# Nanobody variants against a bacterial AMMECR1 domain-containing protein

Target, an AMMECR1 domain-containing protein: MLNQEEQQKLLNICKQTVEEYIKNNNILDWQIDDQNLNAHMGAFVSIYNKKELRGCVGMIKPQKPLWQTICDIAIAAATEDNRFISIQKDELIDLTYEINVLSVPKKINNWQDIILGIHGVIIKKGFRSGVFLPGVAADTGWGLEEFLSQLCYQKADLPPDAYKNDPEVEISIFTTQIIK

Starting nanobody, numbered sequentially along the chain: EVQLLESGGGLVQPGGSLRLSCAASGRTSSIVAMGWFRQAPGKGREFVATIHLNGGSTYYGDSVKGRFTISRDNSKNTAYLQMNSLRAEDTAVYYCAASGSIFFFGDSMNWYDYWGQGTQVTVSS

The two are predicted to dock like this:
């Protein structure tokens, strides 16, 4: 769990990294001594212009400290989410950022142990995988089985019933700390 | 559409090096990441490396981390895989892959929209 000072620092890193990249095509380097900001935690960055989503990118299995992962995925959210045109310089003043910091995912044996609204869920089979953040159930109104069917089918390219019928499927849960 | 063409495969001795190239053509403005997967005989495709085309962030599979380096030249729409300290277990067909959509899992093949034909790398004493 990040404290308030760590949360504000991470938001600042995210914001300044995006602004510098968009303005000057430059990737900022930071000196971060904080233990939690140097931990290898997964994260998602969402960028909004006023209330409109402009990009959302995450990294589930980071190979870098959290602060560096945020730099990487912030640039990706701003410029590599092809649902949207890249962030423009004239938008920068209107942007807001949301960071979801993920706990280390825990493998579970029984999909019925998933608690909607609390757990994010990763489903994986071989090199196919998909993820839903905890808030997806509330946004969609899905119950647990529909949530998992959609995760399999829409996100992991697996049969909708794979979460309960395929013994090679691996299910992991995590929680998030939302920073905005 | 995007087409990917790999080159640089071949026969090499253990401890040697090879450099693979993957040239993208077609609607290349729509791709946001390029990467490499490999398939050894009798096995599924294994993630090797990926690079984000903007910002240049890289990610590596555990079996190649420290030995392989992925890079890109955006002016040529080309990704490169420098393979050093090659071992017999690196023998595989290497496939270039590219993503044109939201990128949440660099190591998951279902997140890549375009694939090359593959190039053979053989590491043999």
């Amino acid at each position: 769990m990040l404290n308030q000072e760590e949360q504000q620092k991470l938001l600042n890193i995210c914001k300044q990294t995006v602004e510098e990249y968009i303005k000057n095509n430059n990737i900022l380097d930071w000196q971060i001594d904080d233990q939690n900001l140097n931990a290898h935690m997964g994260a998602f960055v969402s960028i909004y212009n006023k209330k409109e989503l402009r990009g959302c990118v995450g990294m589930i299995k980071p190979q870098k400290p959290l602060w560096q992962t945020i730099c990487d995925i912030a640039i990706a959210a701003a410029t590599e989410d092809n649902r949207f045109i890249s962030i423009q310089k004239d938008e920068l003043i209107d942007l807001t950022y949301e960071i979801n910091v993920l706990s280390v995912p825990k493998k579970i044996n029984n999909w019925q142990d998933i608690i909607l609204g609390i757990h994010g869920v990763i489903i994986k089979k071989g090199f196919r995988s998909g993820v839903f953040l905890p808030g997806v159930a509330a946004d969609t109104g899905w119950g647990l089985e529909e949530f998992l069917s959609q995760l399999c089918y829409q996100k992991a390219d697996l049969p909708p019933d794979a979460y309960k019928n395929d013994p090679e499927v691996e299910i992991s849960i995590f929680t998030t700390q939302i920073i905005k | 559409e995007v087409q990917l063409l790999e080159s640089g495969g071949g026969l090499v001795q253990p401890g040697g090096s090879l450099r693979l190239s993957c040239a993208a053509s077609g609607r290349t403005s729509s791709i946001v990441a390029m990467g490499w997967f490999r398939q050894a005989p009798g096995k599924g495709r294994e993630f090797v490396a990926t690079i984000h085309l903007n910002g240049g962030s890289t990610y590596y599979g555990d079996s190649v981390k420290g030995r392989f380096t992925i890079s890109r030249d955006n002016s040529k729409n080309t990704a490169y895989l420098q393979m050093n300290s090659l071992r017999a277990e690196d023998t595989a067909v290497y496939y270039c892959a590219a993503s044109g959509s939201i990128f949440f899992f660099g190591d998951s093949m279902n997140w890549y929209d375009y694939w090359g034909q593959g190039t053979q790398v053989t590491v043999s004493s």

All structures and binding effects here are computed rather than measured.

## CDR2 and the target's helices

The first variant is N54H/G55I, in the binder's CDR2. The starting design cannot be placed reliably on the target, so Asn54 and Gly55 have no contacts to assign. Computed binding goes up, and the variant becomes the baseline, the best design so far. Ile55 rests against target Asp72 and Ile75, while His54 only grazes target Glu80. Isoleucine plausibly supplies a nonpolar surface that glycine lacks, though this pair alone cannot apportion the credit.

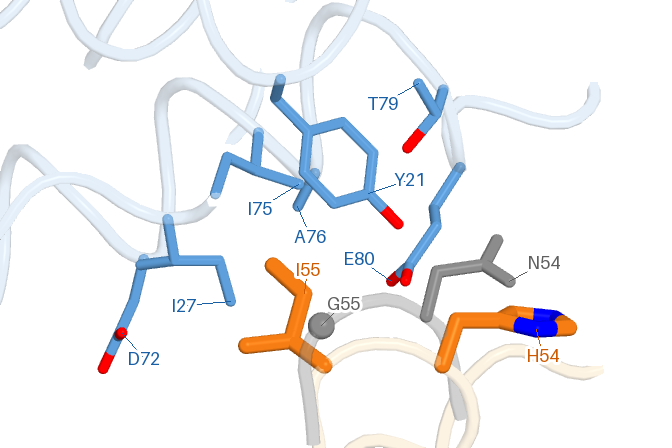
N54H/G55I near target Asp72, Ile75 and Glu80, with old side chains gray, new ones orange and target residues blue. Dashes in these pictures mark polar contacts in a single prediction; the text goes by what most predictions agree on, which may be fewer bonds.

S57R replaces a CDR2 serine that hydrogen-bonds to target Lys64 and Asp72. The variant is inferior by the score. Its placement becomes uncertain, perhaps because arginine is too long for a site that suits a small hydroxyl group.

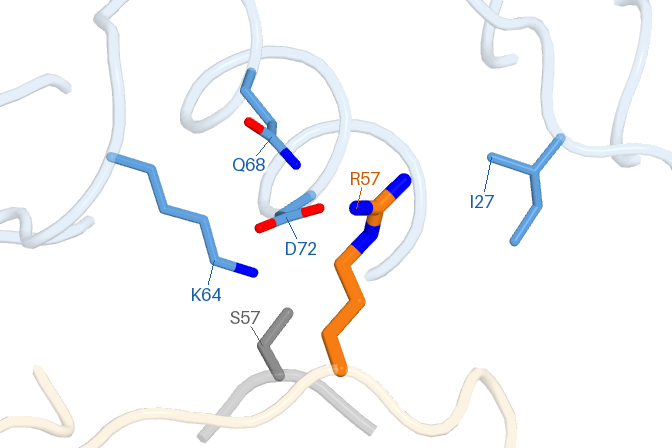
S57R beside target Lys64, Gln68 and Asp72.

## Polar contacts in CDR3 and CDR2

In CDR3, N110S changes an asparagine that hydrogen-bonds to the backbone of target Ser129 and Lys155. Computed binding goes down sharply, and no dependable pose remains. Serine is probably too short to span the backbone groups that the amide reaches.

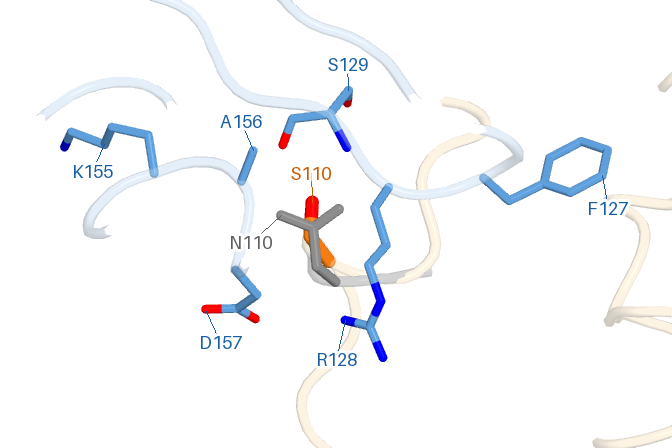
N110S laid onto the baseline's pose, near target Arg128, Ser129 and Lys155.

H54N restores the starting residue where His54 just reaches target Glu80. This variant is superior by the score and becomes the baseline. Asn54 hydrogen-bonds to that glutamate, suggesting a better fit for the compact amide, and binder Phe105 gains contact with target Gly130 and Val131. Only G55I now differs from the start, so it accounts for the progress to this point.

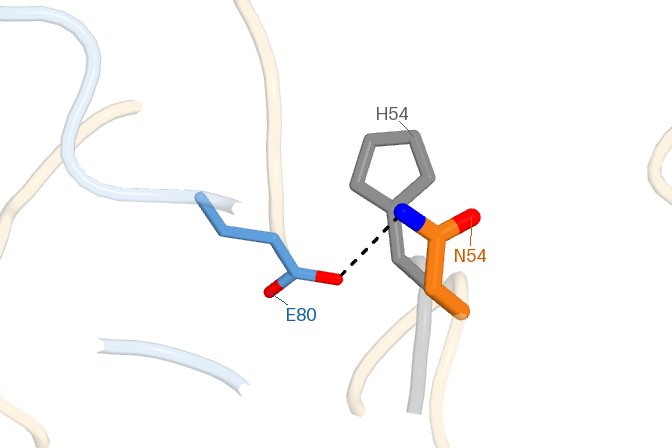
H54N next to target Glu80.

## Aromatic residues around target Met59

Y59E/F103I alters Tyr59 in CDR2, which lies against target Met59 and Gln63, and Phe103 in CDR3, which brushes target Gly58. Computed binding goes down. Glu59 forms a salt bridge with target Lys61 and Ile103 keeps the marginal contact, but binder Val32 loses target Glu80 and binder Ser57 loses its bond to target Lys64. The charge pair may not repay the lost tyrosine packing, although either substitution could be responsible.

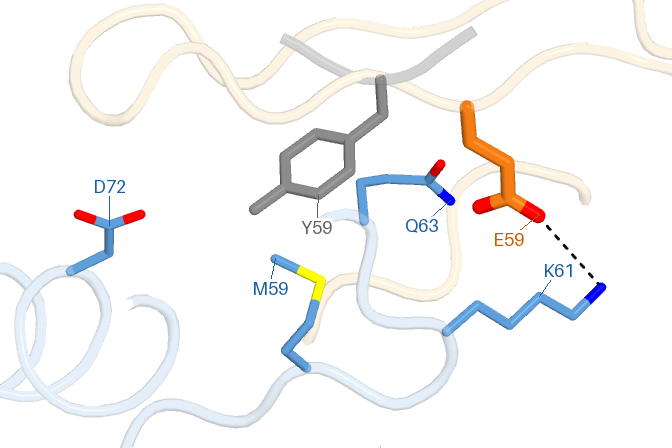
Y59E among target Met59, Lys61 and Gln63.

F104N removes a CDR3 ring that covers target Val57 and Gly58. Computed binding is essentially unchanged, and the baseline keeps Phe104. Asn104 meets target Ile60 and hydrogen-bonds to its backbone, while binder Phe105 trades target Ile60, Ser129 and Gly130 for Met59. Gains and losses appear to cancel.

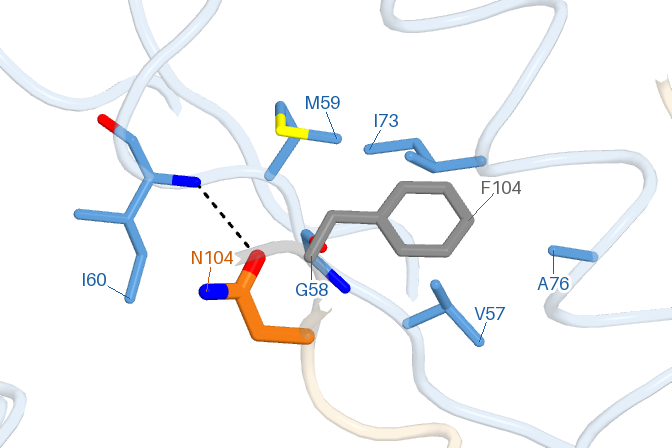
F104N with target Val57, Gly58 and Ile60.

## CDR3 along the target's strands

M109G deletes a side chain that leans on target Phe127, at a position where the two backbones also share a hydrogen bond. Computed binding goes up, and Gly109 is carried forward. The backbone bond survives, and binder framework residue Arg45 replaces Glu46 and Phe47 against the target's ring. Binder Ile55 also reaches target Ile27, and binder Ser101 bonds to target Asn82, though binder Phe104 leaves target Val57. Glycine may let the loop settle more comfortably.

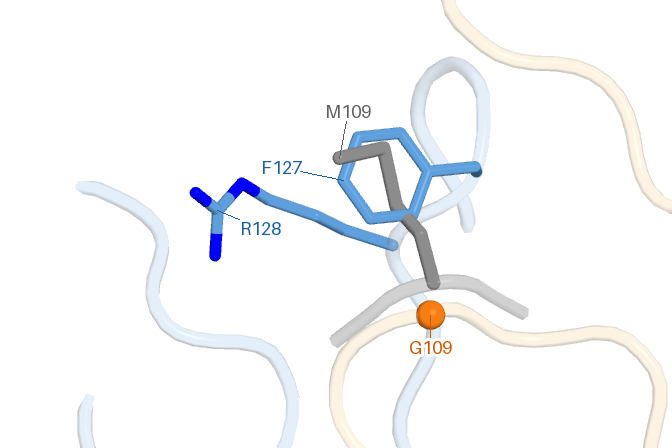
M109G beside target Phe127 and Arg128.

G106T adds a side chain where Gly106 skims target Met59. The result is superior by the score and becomes the baseline. Thr106 is just as marginal, so its own contacts do not explain the gain. Nearby, binder Phe104 regains target Val57 and forms a backbone hydrogen bond with target Ile60, which binder Phe105 now touches. Binder Ser101 and Phe103 lose their bonds to target Asn82 and Gly58, respectively. The branched threonine may favor a different loop shape.

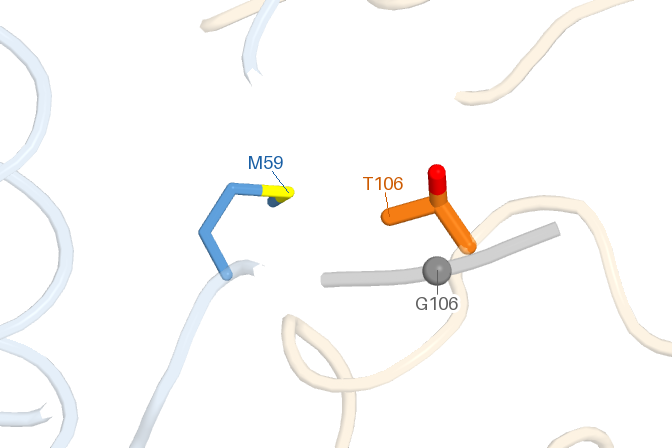
G106T next to target Met59.

## The regions around target Glu80 and Ser129

V32R/W111Y changes Val32 in CDR1, which contacts target Glu80, and Trp111 in CDR3, which hydrogen-bonds to the backbone of target Ser129. Computed binding goes up, so both substitutions enter the baseline. Arg32 keeps the glutamate contact and adds a hydrogen bond to target Asn82, whereas Tyr111 only grazes target Ser129, Gly130, Val131 and Lys155. Arginine's reach is an attractive explanation, but the two effects are not separated.

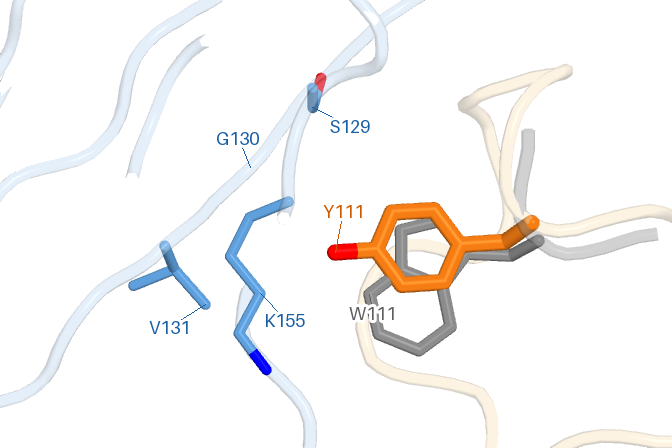
W111Y near target Ser129, Gly130, Val131 and Lys155.

H52Y replaces the CDR2 histidine that hydrogen-bonds to target Glu80. By the score, it is inferior. Tyr52 loses that bond and scarcely reaches target Met59, although binder Asn54 gains packing against the glutamate. The larger ring probably cannot put its polar group where histidine does.

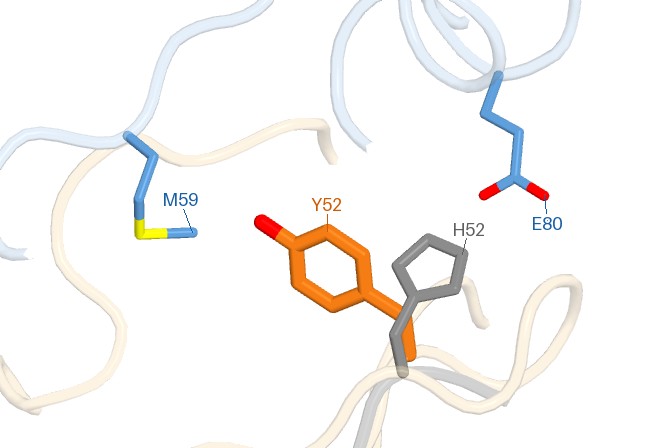
H52Y with target Met59 and Glu80.

F105Q changes a CDR3 phenylalanine nestled among target Ile60, Ile122, Ser129, Gly130 and Val131. Computed binding goes down. Of these partners Gln105 retains only Ile60, and binder Thr106 and Ser108 also lose packing, while binder Phe104 gains a backbone bond to target Gly58. A flexible polar chain seems a poor match for this largely nonpolar patch.

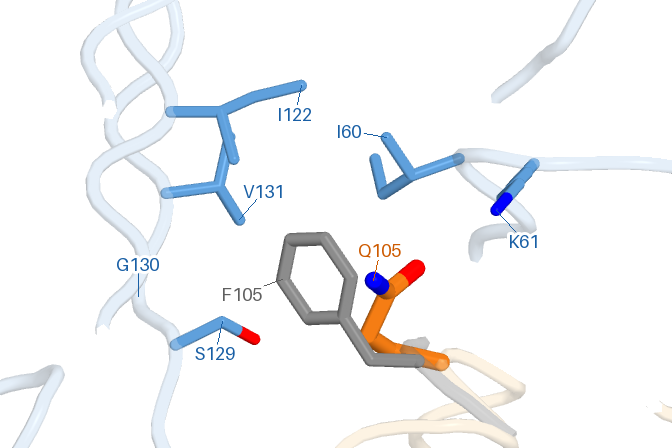
F105Q among target Ile60, Ile122, Ser129, Gly130 and Val131.

Earlier in CDR3, I102H replaces an isoleucine that sits on target Val57. The variant is level with the baseline by the score and is not adopted. His102 contacts target Asp81 instead, apparently an even exchange.

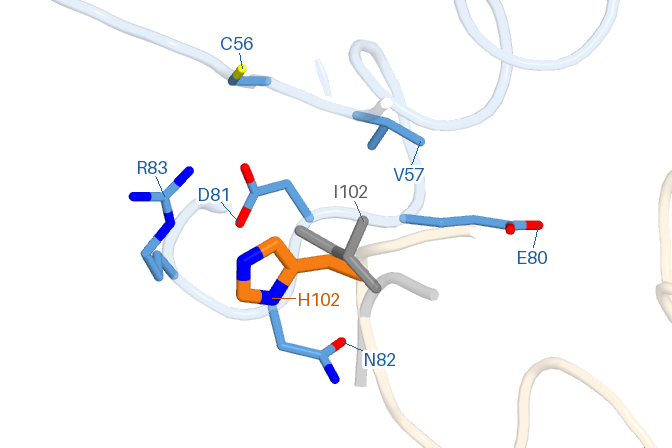
I102H near target Val57, Glu80 and Asp81.

R32L removes the arginine that lies along target Glu80 and bonds to target Asn82. This substitution is inferior by the score. Leu32 keeps the packing but cannot make the hydrogen bond, and a new salt bridge from binder Asp107 to target Lys124 does not compensate. The comparison suggests that arginine's charged, hydrogen-bonding tip matters.

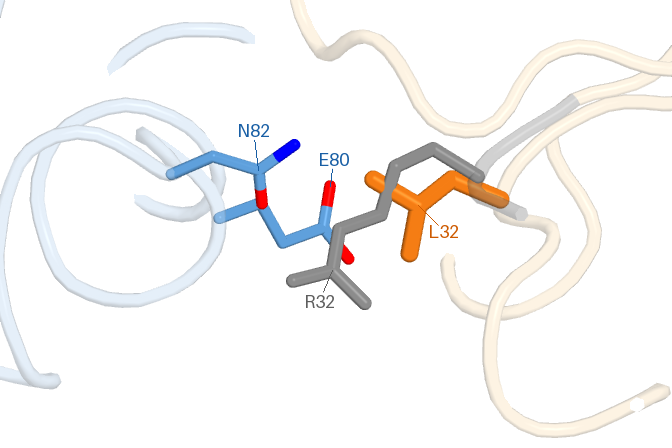
R32L beside target Glu80 and Asn82.

## CDR2 and CDR3 along target Val57 to Lys64

With Y59K, the tyrosine resting on target Met59 and Gln63 is changed on its own. Computed binding goes down. Lys59 still touches target Gln63 and hydrogen-bonds to the backbone of target Lys61, but leaves the methionine. Glu59 also gives up that contact, so ring packing likely counts for more here than either charge.

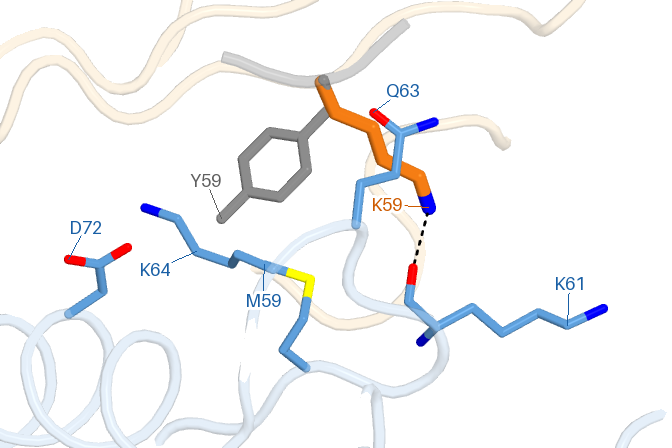
Y59K among target Met59, Lys61 and Gln63.

I102P puts proline in place of the isoleucine touching target Val57. The variant is superior by the score and becomes the baseline. Pro102 keeps that contact and adds target Ala76 and Glu80, while binder Phe103 settles against target Val57, Asp72 and Ile73. Binder Thr106 and Ser108 lose some packing. Proline restricts the backbone and may hold the neighboring ring toward the target's helix.

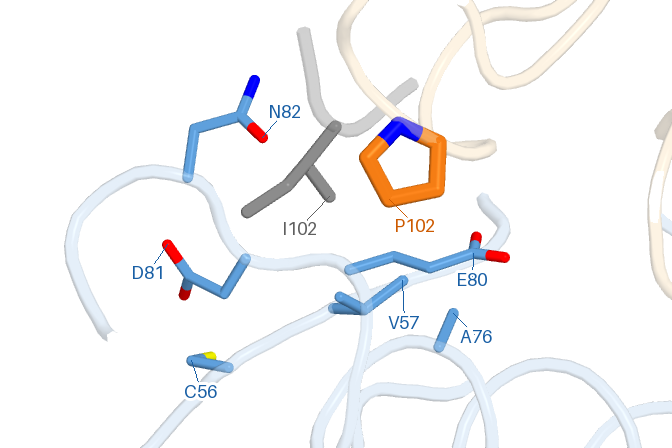
I102P near target Val57, Ala76 and Glu80.

Y59T/D107N changes both the tyrosine on target Met59 and Gln63 and a CDR3 aspartate that forms a salt bridge with target Lys61. It is far inferior by the score, and the binder can no longer be positioned with confidence. Losing a ring and a charge together probably loosens both loops, but their shares are unknown.

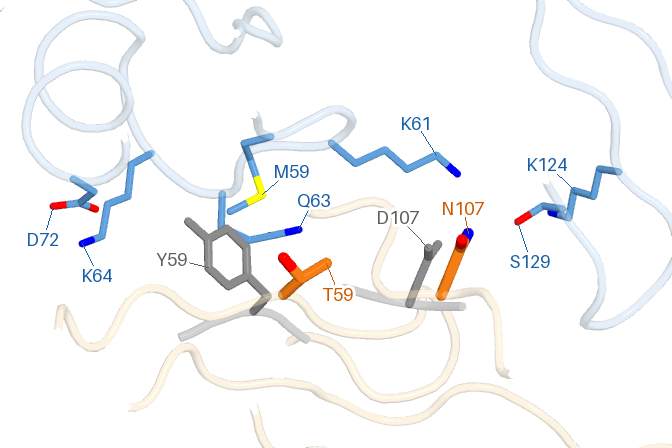
Y59T/D107N with target Met59, Lys61 and Gln63.

S57D/F105G replaces the serine bonded to target Lys64 and Asp72, along with the phenylalanine in the patch around target Ile60 and Ile122. Computed binding goes down steeply, leaving no trustworthy pose. Asp57 may repel target Asp72, and Gly105 has no side chain to fill the patch. Both ideas agree with the earlier variants, but neither is tested alone.

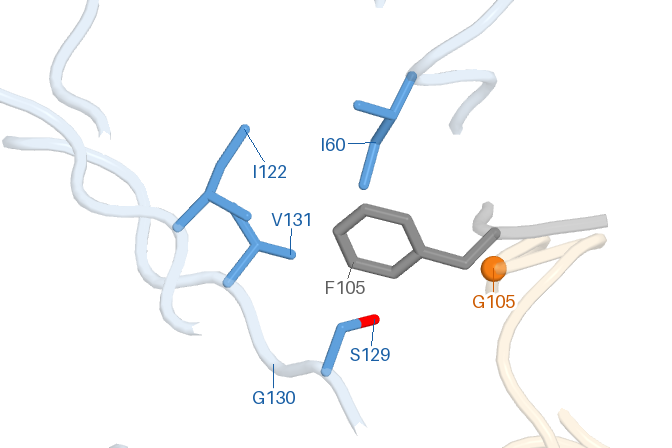
F105G among target Ile60, Ile122, Ser129, Gly130 and Val131.

## What the target wants from a binder

The best design overall carries V32R/G55I/I102P/G106T/M109G/W111Y. It is far superior to the start by the score, and its interface is predicted with confidence.

Its sequence: EVQLLESGGGLVQPGGSLRLSCAASGRTSSIRAMGWFRQAPGKGREFVATIHLNIGSTYYGDSVKGRFTISRDNSKNTAYLQMNSLRAEDTAVYYCAASGSPFFFTDSGNYYDYWGQGTQVTVSS

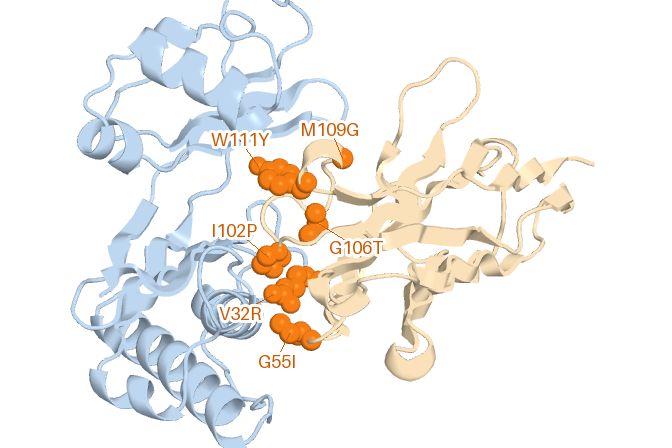
The whole final complex, with the target pale blue, the binder pale orange and side chains that differ from the start as orange spheres.

The predictions favor a nonpolar CDR3 core. Pro102 and Phe103 lie against target Val57 and Ala76, and Phe105 fills the patch around target Ile60, Ile122 and Val131. Phe104 pairs its backbone with target Gly58 and Ile60, at a position that tolerates asparagine in an earlier baseline. Farther along the binder loop, threonine is preferred to glycine at 106, and glycine to methionine at 109. Asp107 pairs with target Lys61, and Asn110 offers an amide to the target's backbone.

In CDR2, the predictions favor nonpolar Ile55 against the target's helix and aromatic Tyr59 on target Met59. Around them, polar binder residues of suitable length make hydrogen bonds: His52 to target Glu80, Asn54 to target Tyr21 in the final model, Ser57 to target Lys64 and Asp72, and CDR1's Arg32 to target Asn82.

The computed results argue against a long charged residue at binder position 57, a shorter side chain at 110, tyrosine at 52, leucine at 32, and loss of the rings at 59 and 105, even when a new polar contact appears in exchange.